Biochemist: What surface of the target does the binder cover?

Structural biologist: The target is a YbaB/EbfC family nucleoid-associated protein from Pseudonocardia. The binder lies across its long N-terminal helix and a later helical patch, and pairs with a strand near its C-terminus. The structures and binding effects here are computed, and none has been measured.

Biochemist: The target sequence is MDGTEWLRDYQQRVAHIGQRAKQAQDALAGLTATASSASGVVTVTVNAAGALTRISFTEQSEELSRPRLAEAVLEASRKAHAEVARRSADALRPVVGGTATERYLTGQLPREPAAGSAEWEQQVRR

The starting minibinder is GRLRIRLEKVTVEADPNDGGFLVVRYEVVVESDDPNDGSDERLIALIVVALFLAEFPEADEIRLRRISDNKYIATLVFPPPPD

A model of the two together, with the target as the first chain:
């Protein structure tokens, strides 16, 4: 394949990405995961973008010190992020397919970009 | 909200410092129907990287960098063509 045909092929493949982006967005629309701390006193809901959309506390949480409560929130958050990563990978699999895509989605869902940065980078190696 | 991903510019270059690997850079514009859409850059990165991974199984490396609120540079690194 000469360089002109090679480049044209790649440009055509990128054009398909725009069309498939809507399917991927639709697959992730409304997707959430909910998890609780081990004690059950904190429950957290996370969406596919990784944002916390809900936090709730039981009555028993009032007996925890602020540092212990913070630990419970972080635990619930880690569990919810892990679950939404798995659900997002499952939801995207019919749209994007491929083994490399599945490894990216299940093992390395977008990590938090540098907080407050207008510029960040995400990298995947094979 | 709805995301639309549009390729705006493509550049191709050989990287002489990487032993002939081919680097292709795509300027990606991400548009939303609602300017106040809460779409998160994590979601954008998830969708864009996954789609590039699916469309370019032969790429050795994929990088996505946000350069402004709605613009990203996707960099794909390829081994030399087989011929």
């Amino acid at each position: 394949m000469d360089g002109t045909e090679w480049l044209r092929d790649y440009q055509q493949r990128v054009a398909h990405i725009g069309q498939r982006a809507k399917q991927a967005q639709d697959a992730l629309a409304g997707l959430t995961a909910t998890a609780s701390s081990a004690s059950g006193v904190v429950t957290v809901t996370v969406n596919a973008a990784g944002a916390l959309t809900r936090i709730s506390f039981t009555e028993q949480s009032e007996e925890l010190s602020r540092p212990r409560l913070a630990e419970a929130v972080l635990e619930a958050s880690r569990k919810a992020h892990a679950e939404v990563a798995r659900r997002s990978a499952d939801a995207l699999r019919p749209v994007v397919g491929g083994t490399a895509t599945e490894r990216y989605l299940t093992g390395q869902l977008p990590r938090e970009p540098a907080a407050g940065s207008a510029e960040w980078e995400q990298q995947v190696r094979r | 909200g709805r995301l639309r991903i549009r390729l705006e510019k493509v550049t191709v270059e050989a990287d002489p410092n990487d032993g002939g690997f081919l680097v292709v850079r795509y300027e990606v514009v991400v548009e939303s129907d609602d300017p106040n859409d809460g779409s998160d850059e994590r979601l954008i990165a998830l969708i864009v990287v996954a789609l590039f991974l699916a469309e370019f199984p032969e790429a050795d490396e994929i990088r996505l960098r946000r350069i402004s609120d709605n613009k990203y540079i996707a960099t794909l690194v390829f081994p030399p063509p087989p011929d």

What happens on changing the binder's phenylalanine 52 to tryptophan and glutamate 58 to glutamine?

Structural biologist: Predicted affinity falls. Phe52 originally rests on the target's Ile17, and Glu58 forms a salt bridge with its Arg13. Added bulk or lost charge could be responsible, but the mutant cannot be placed reliably.

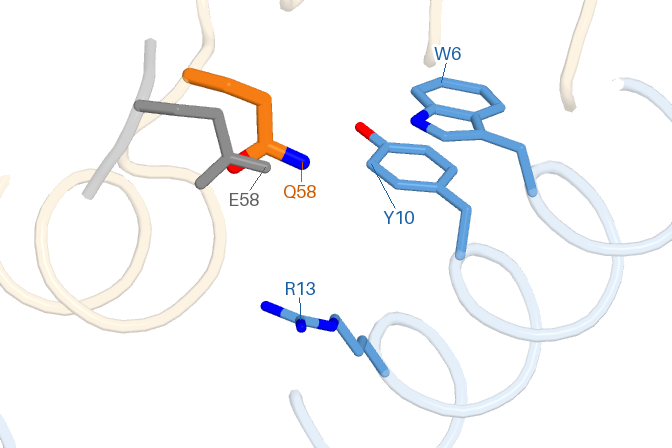
Glutamate 58 to glutamine near target Tyr10 and Arg13, with the old side chain gray, the new one orange and target residues blue. In every panel, a dashed line is a polar contact in that particular model; some don't hold up in repeat predictions, and the text doesn't count them.

Biochemist: And alanine 54 to glutamate?

Structural biologist: This swap is predicted to strengthen binding, so it is kept. Alanine touches the target's Val96, whereas glutamate reaches its Arg20. The new salt bridge probably outweighs a few contacts lost elsewhere.

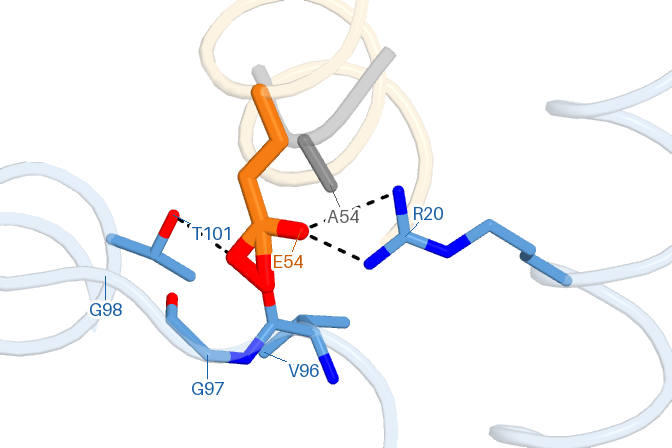
Alanine 54 to glutamate, with target Arg20 and Val96.

Biochemist: What about glutamate 54 to arginine with phenylalanine 56 to leucine?

Structural biologist: Predicted affinity falls sharply. No trustworthy complex emerges, so I can only infer why. Arginine may repel the target's Arg20, and leucine removes a ring that lies against its Tyr10, Arg13, Val14 and Ile17.

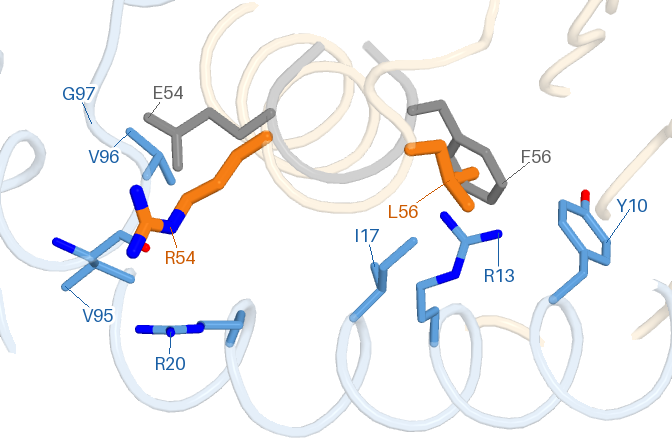
Glutamate 54 to arginine and phenylalanine 56 to leucine, with target Tyr10, Arg13, Ile17 and Arg20.

Biochemist: Take leucine 3 to arginine, isoleucine 5 to valine and leucine 7 to isoleucine.

Structural biologist: Predicted affinity rises, and all three carry forward. Along the target's helix, the binder's Arg3 adds Ala29 to its Gln25 contact, Val5 stays on Ala21, and Ile7 extends from Val14 to Ile17 and Gly18. The fit may be closer, though no single swap can take the credit.

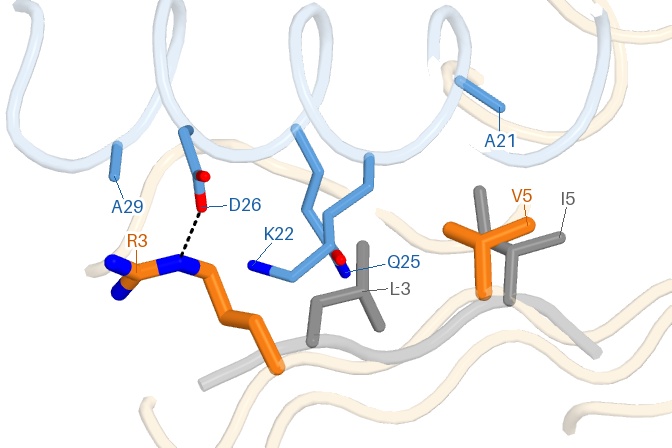
Leucine 3 to arginine and isoleucine 5 to valine, with target Ala21, Gln25 and Ala29.

Biochemist: How does valine 5 to tyrosine fare?

Structural biologist: It is predicted to weaken binding. Valine touches the target's Ala21, while tyrosine spreads over Gly18, Ala21 and Lys22 and hydrogen-bonds to their backbone. However, the binder's Arg3 and Ile7 each lose a contact, so the ring may disturb its neighbours.

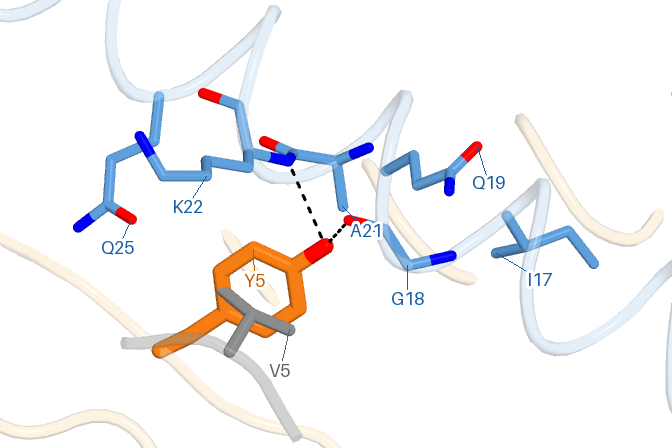
Valine 5 to tyrosine, with target Gly18, Ala21 and Lys22.

Biochemist: Aspartate 40 to arginine, together with tyrosine 72 to phenylalanine?

Structural biologist: Predicted affinity is essentially unchanged, and neither is kept. Aspartate sits against the target's Ala49, which arginine only grazes. Either ring at binder position 72 meets the target's Trp120, suggesting the hydroxyl is dispensable.

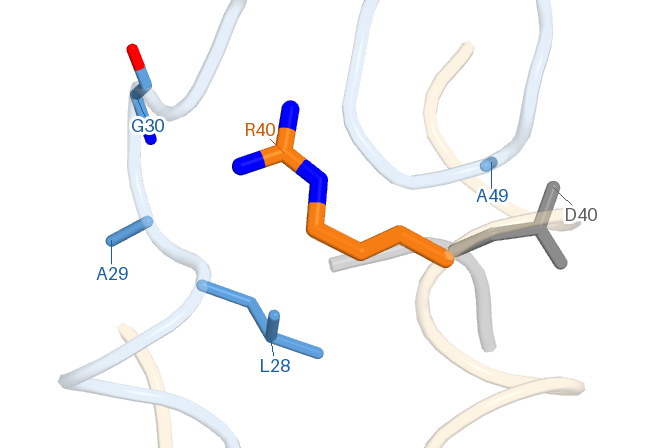
Aspartate 40 to arginine, with target Leu28 and Ala49.

Biochemist: What of serine 32 to proline and alanine 50 to leucine?

Structural biologist: Predicted binding stays about level, so both are dropped. Serine and proline alike just brush the target's Gln25. Alanine touches its Tyr104 and Leu105, but leucine only Tyr104, so the larger side chain finds no additional partner.

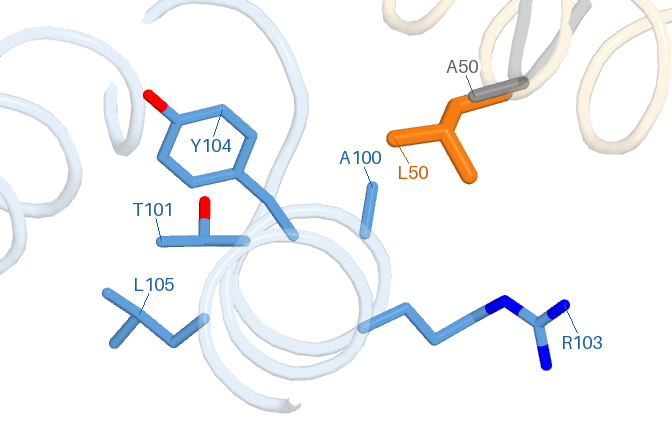
Alanine 50 to leucine, with target Tyr104 and Leu105.

Biochemist: Suppose we change leucine 46 to glutamate and arginine 66 to serine.

Structural biologist: The pair is predicted to strengthen binding, giving the best design so far. Leucine lies against the target's Arg111, and glutamate turns that contact into a salt bridge. Ser66 preserves the strand pairing with the target's Trp120 and adds hydrogen bonds to the backbone of Ala118 and Trp120. Either swap could help.

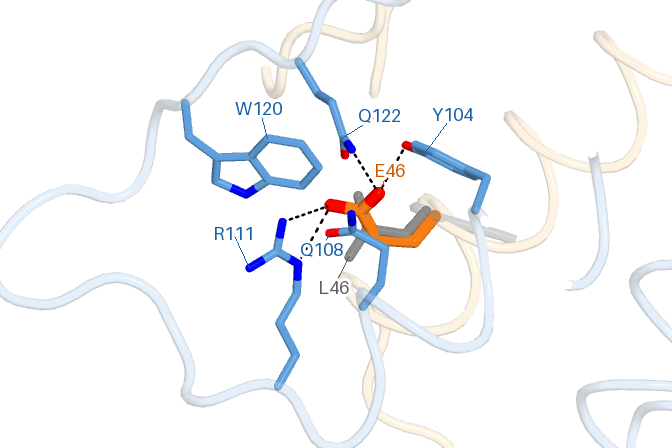
Leucine 46 to glutamate, with target Tyr104, Arg111 and Trp120.

Biochemist: And aspartate 40 to leucine with glutamate 61 to aspartate?

Structural biologist: Predicted affinity rises, and both are retained. Asp40 hardly reaches the target's Ala49, whereas leucine settles against its Leu28. The shorter Asp61 keeps a hydrogen bond to the target's Gln123 but loses the salt bridge with Arg125. The hydrophobic contact is a plausible benefit, although it is not tested alone.

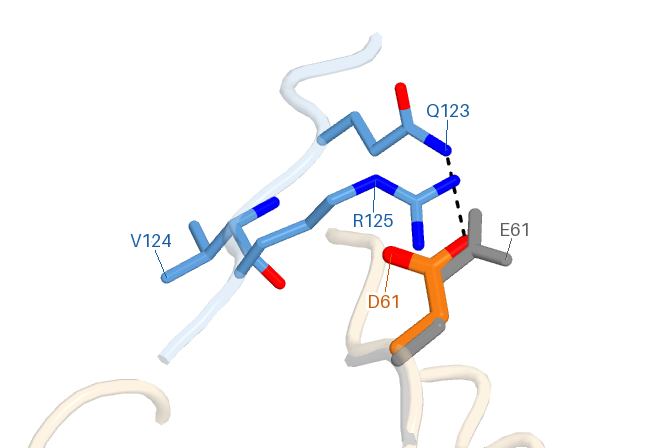
Glutamate 61 to aspartate, with target Gln123 and Arg125.

Biochemist: What comes of tyrosine 26 to valine and phenylalanine 52 to valine?

Structural biologist: Predicted affinity falls steeply. Tyr26 rests on the target's Val14, which valine scarcely reaches, while position 52 still touches the target's Ile17. Removing two rings may hollow out both the interface and the binder's core.

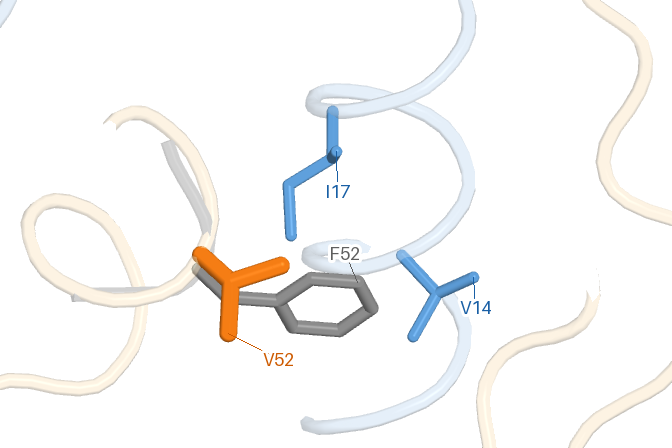
Phenylalanine 52 to valine, with target Val14 and Ile17.

Biochemist: Consider isoleucine 7 to leucine, isoleucine 47 to methionine and phenylalanine 56 to tyrosine.

Structural biologist: Together they are predicted to weaken binding. Leu7 keeps the old contacts, but Met47 trades the target's Ala24 and Leu105 for Val96 and Ala100. Tyr56 hydrogen-bonds to the backbone of the target's Tyr10 while leaving Val14 and Ile17, perhaps a poor exchange for hydrophobic packing.

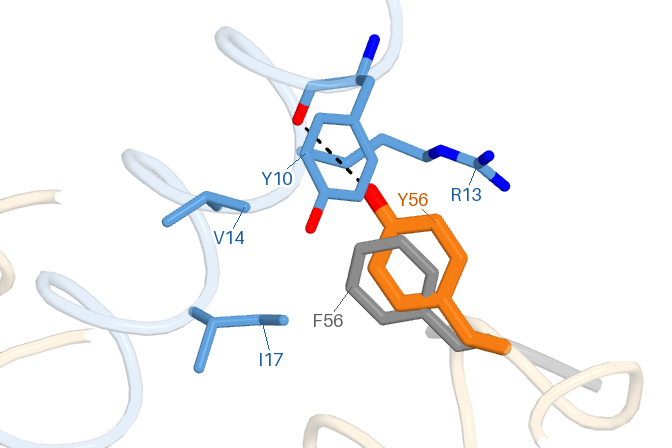
Phenylalanine 56 to tyrosine, with target Tyr10, Arg13, Val14 and Ile17.

Biochemist: How about leucine 43 to methionine, leucine 53 to phenylalanine and glutamate 54 to proline?

Structural biologist: Predicted affinity falls. Leu43 nestles among the target's Leu28, Ala48, Ala49 and Leu109, of which methionine keeps only Leu28. Phe53 moves from the target's Val124 to Tyr104 and Arg125. Proline removes the salt bridge with the target's Arg20 and may distort the binder's helix.

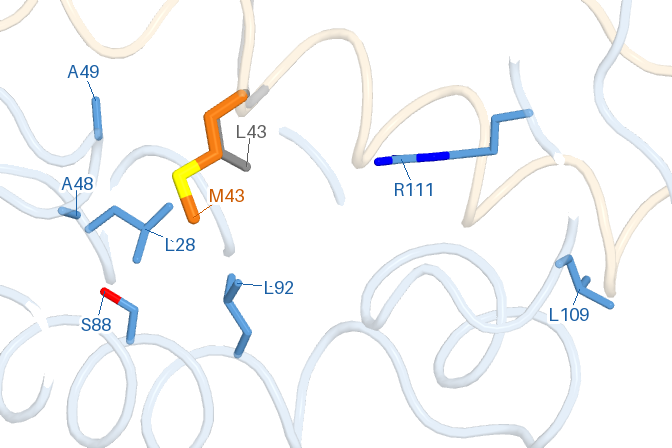
Leucine 43 to methionine, with target Leu28, Ala48, Ala49 and Leu109.

Biochemist: What about aspartate 37 to glutamine, glutamate 58 to arginine and leucine 64 to phenylalanine?

Structural biologist: They are predicted to weaken binding greatly, and the binder shifts. Gln37 retains the hydrogen bond to the target's Asn47, but Arg58 loses glutamate's bonds to its Tyr10 and Arg13, possibly through charge repulsion. Phe64 still touches the target's Trp120 but no longer pairs with Gln122.

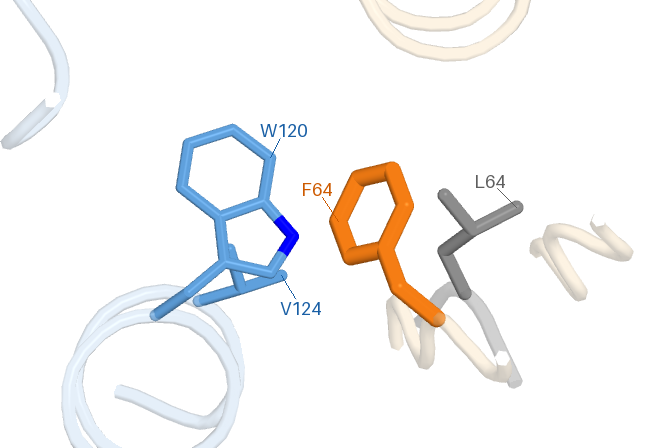
Leucine 64 to phenylalanine, with target Trp120 and Val124 and the old binder overlaid on the new pose.

Biochemist: And isoleucine 62 to asparagine plus serine 66 to tryptophan?

Structural biologist: Predicted affinity falls a long way. The original residues pair backbone to backbone with the target's Val124 and Trp120, and both links disappear. Asparagine favors strands less than isoleucine does, and tryptophan may be hard to accommodate.

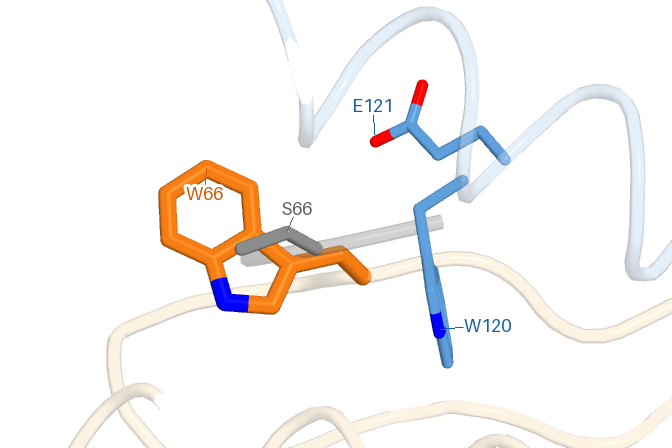
Serine 66 to tryptophan, with target Trp120 and Glu121.

Biochemist: Take phenylalanine 52 to leucine, arginine 63 to alanine and tyrosine 72 to valine.

Structural biologist: This mutant is predicted to weaken binding substantially. Ala63 loses arginine's contact with the target's Glu121. Leu52 and Val72 still touch the target's Ile17 and Trp120 respectively, so the contacts explain only part of the drop.

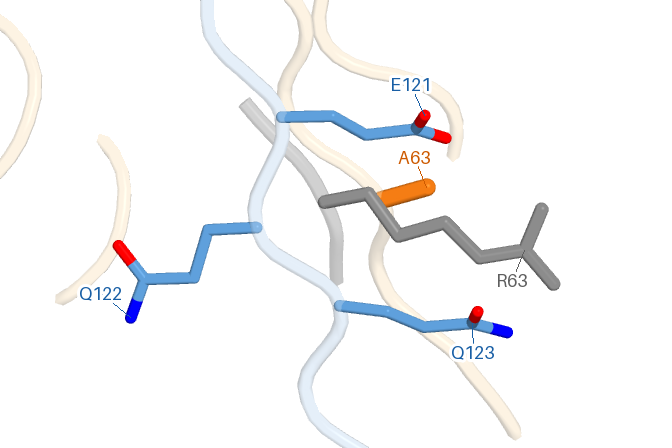
Arginine 63 to alanine, with target Glu121, Gln122 and Gln123.

Biochemist: What follows from phenylalanine 56 to valine and leucine 64 to glycine?

Structural biologist: Predicted affinity falls. Val56 keeps the target's Tyr10 but loses Arg13, Val14 and Ile17. Flexible Gly64 gives up leucine's packing on the target's Trp120 and pairing with Gln122. The binder's Ser66 also detaches, suggesting the paired strands fray.

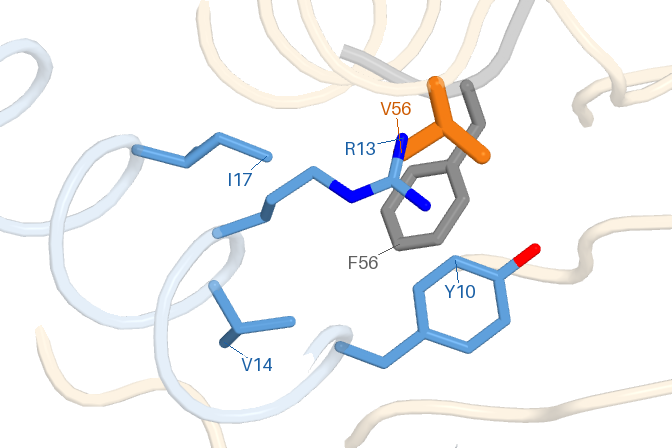
Phenylalanine 56 to valine, with target Tyr10, Arg13, Val14 and Ile17.

Biochemist: Which design is best overall?

Structural biologist: The one carrying Arg3, Val5, Ile7, Leu40, Glu46, Glu54, Asp61 and Ser66. Its predicted affinity is far above the starting design's, and its interface is modelled with confidence. Its sequence is GRRRVRIEKVTVEADPNDGGFLVVRYEVVVESDDPNDGSLERLIAEIVVALFLEEFPEADDIRLRSISDNKYIATLVFPPPPD

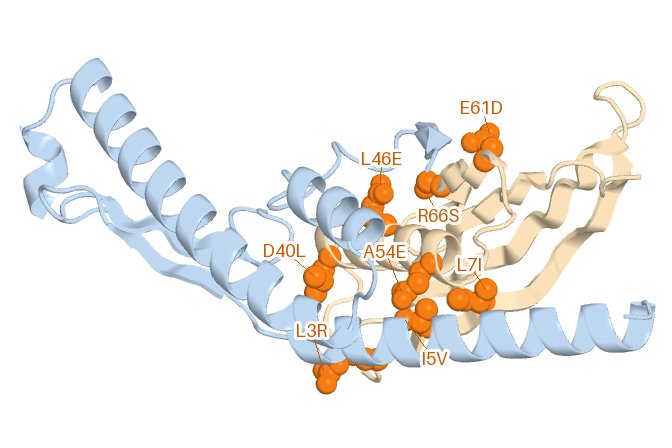
The final complex, with the target pale blue, the binder pale orange and the changed side chains as orange spheres.

Biochemist: So what does this target want from a binder?

Structural biologist: The predictions favor hydrophobic cover for its N-terminal helix: compact side chains at binder positions 5 and 7, and aromatics at 26, 52 and 56. Leu40, Leu43 and Ile47 suit the nonpolar surface around the target's Leu28 and Leu105.

They also favor glutamates at binder positions 54 and 58, facing the target's Arg20 and Arg13, and at 46, which in the final model touches its Arg111 and hydrogen-bonds to Tyr104. The binder's Ile62, Leu64 and Ser66 hold the backbone pairing with the target's C-terminal strand.

The swaps to avoid, on these predictions, put positive charge opposite those arginines, shrink the aromatics, crowd position 5 or disrupt the paired strand. Most of that evidence comes from combined swaps, so the pattern is firmer than the verdict on any one residue.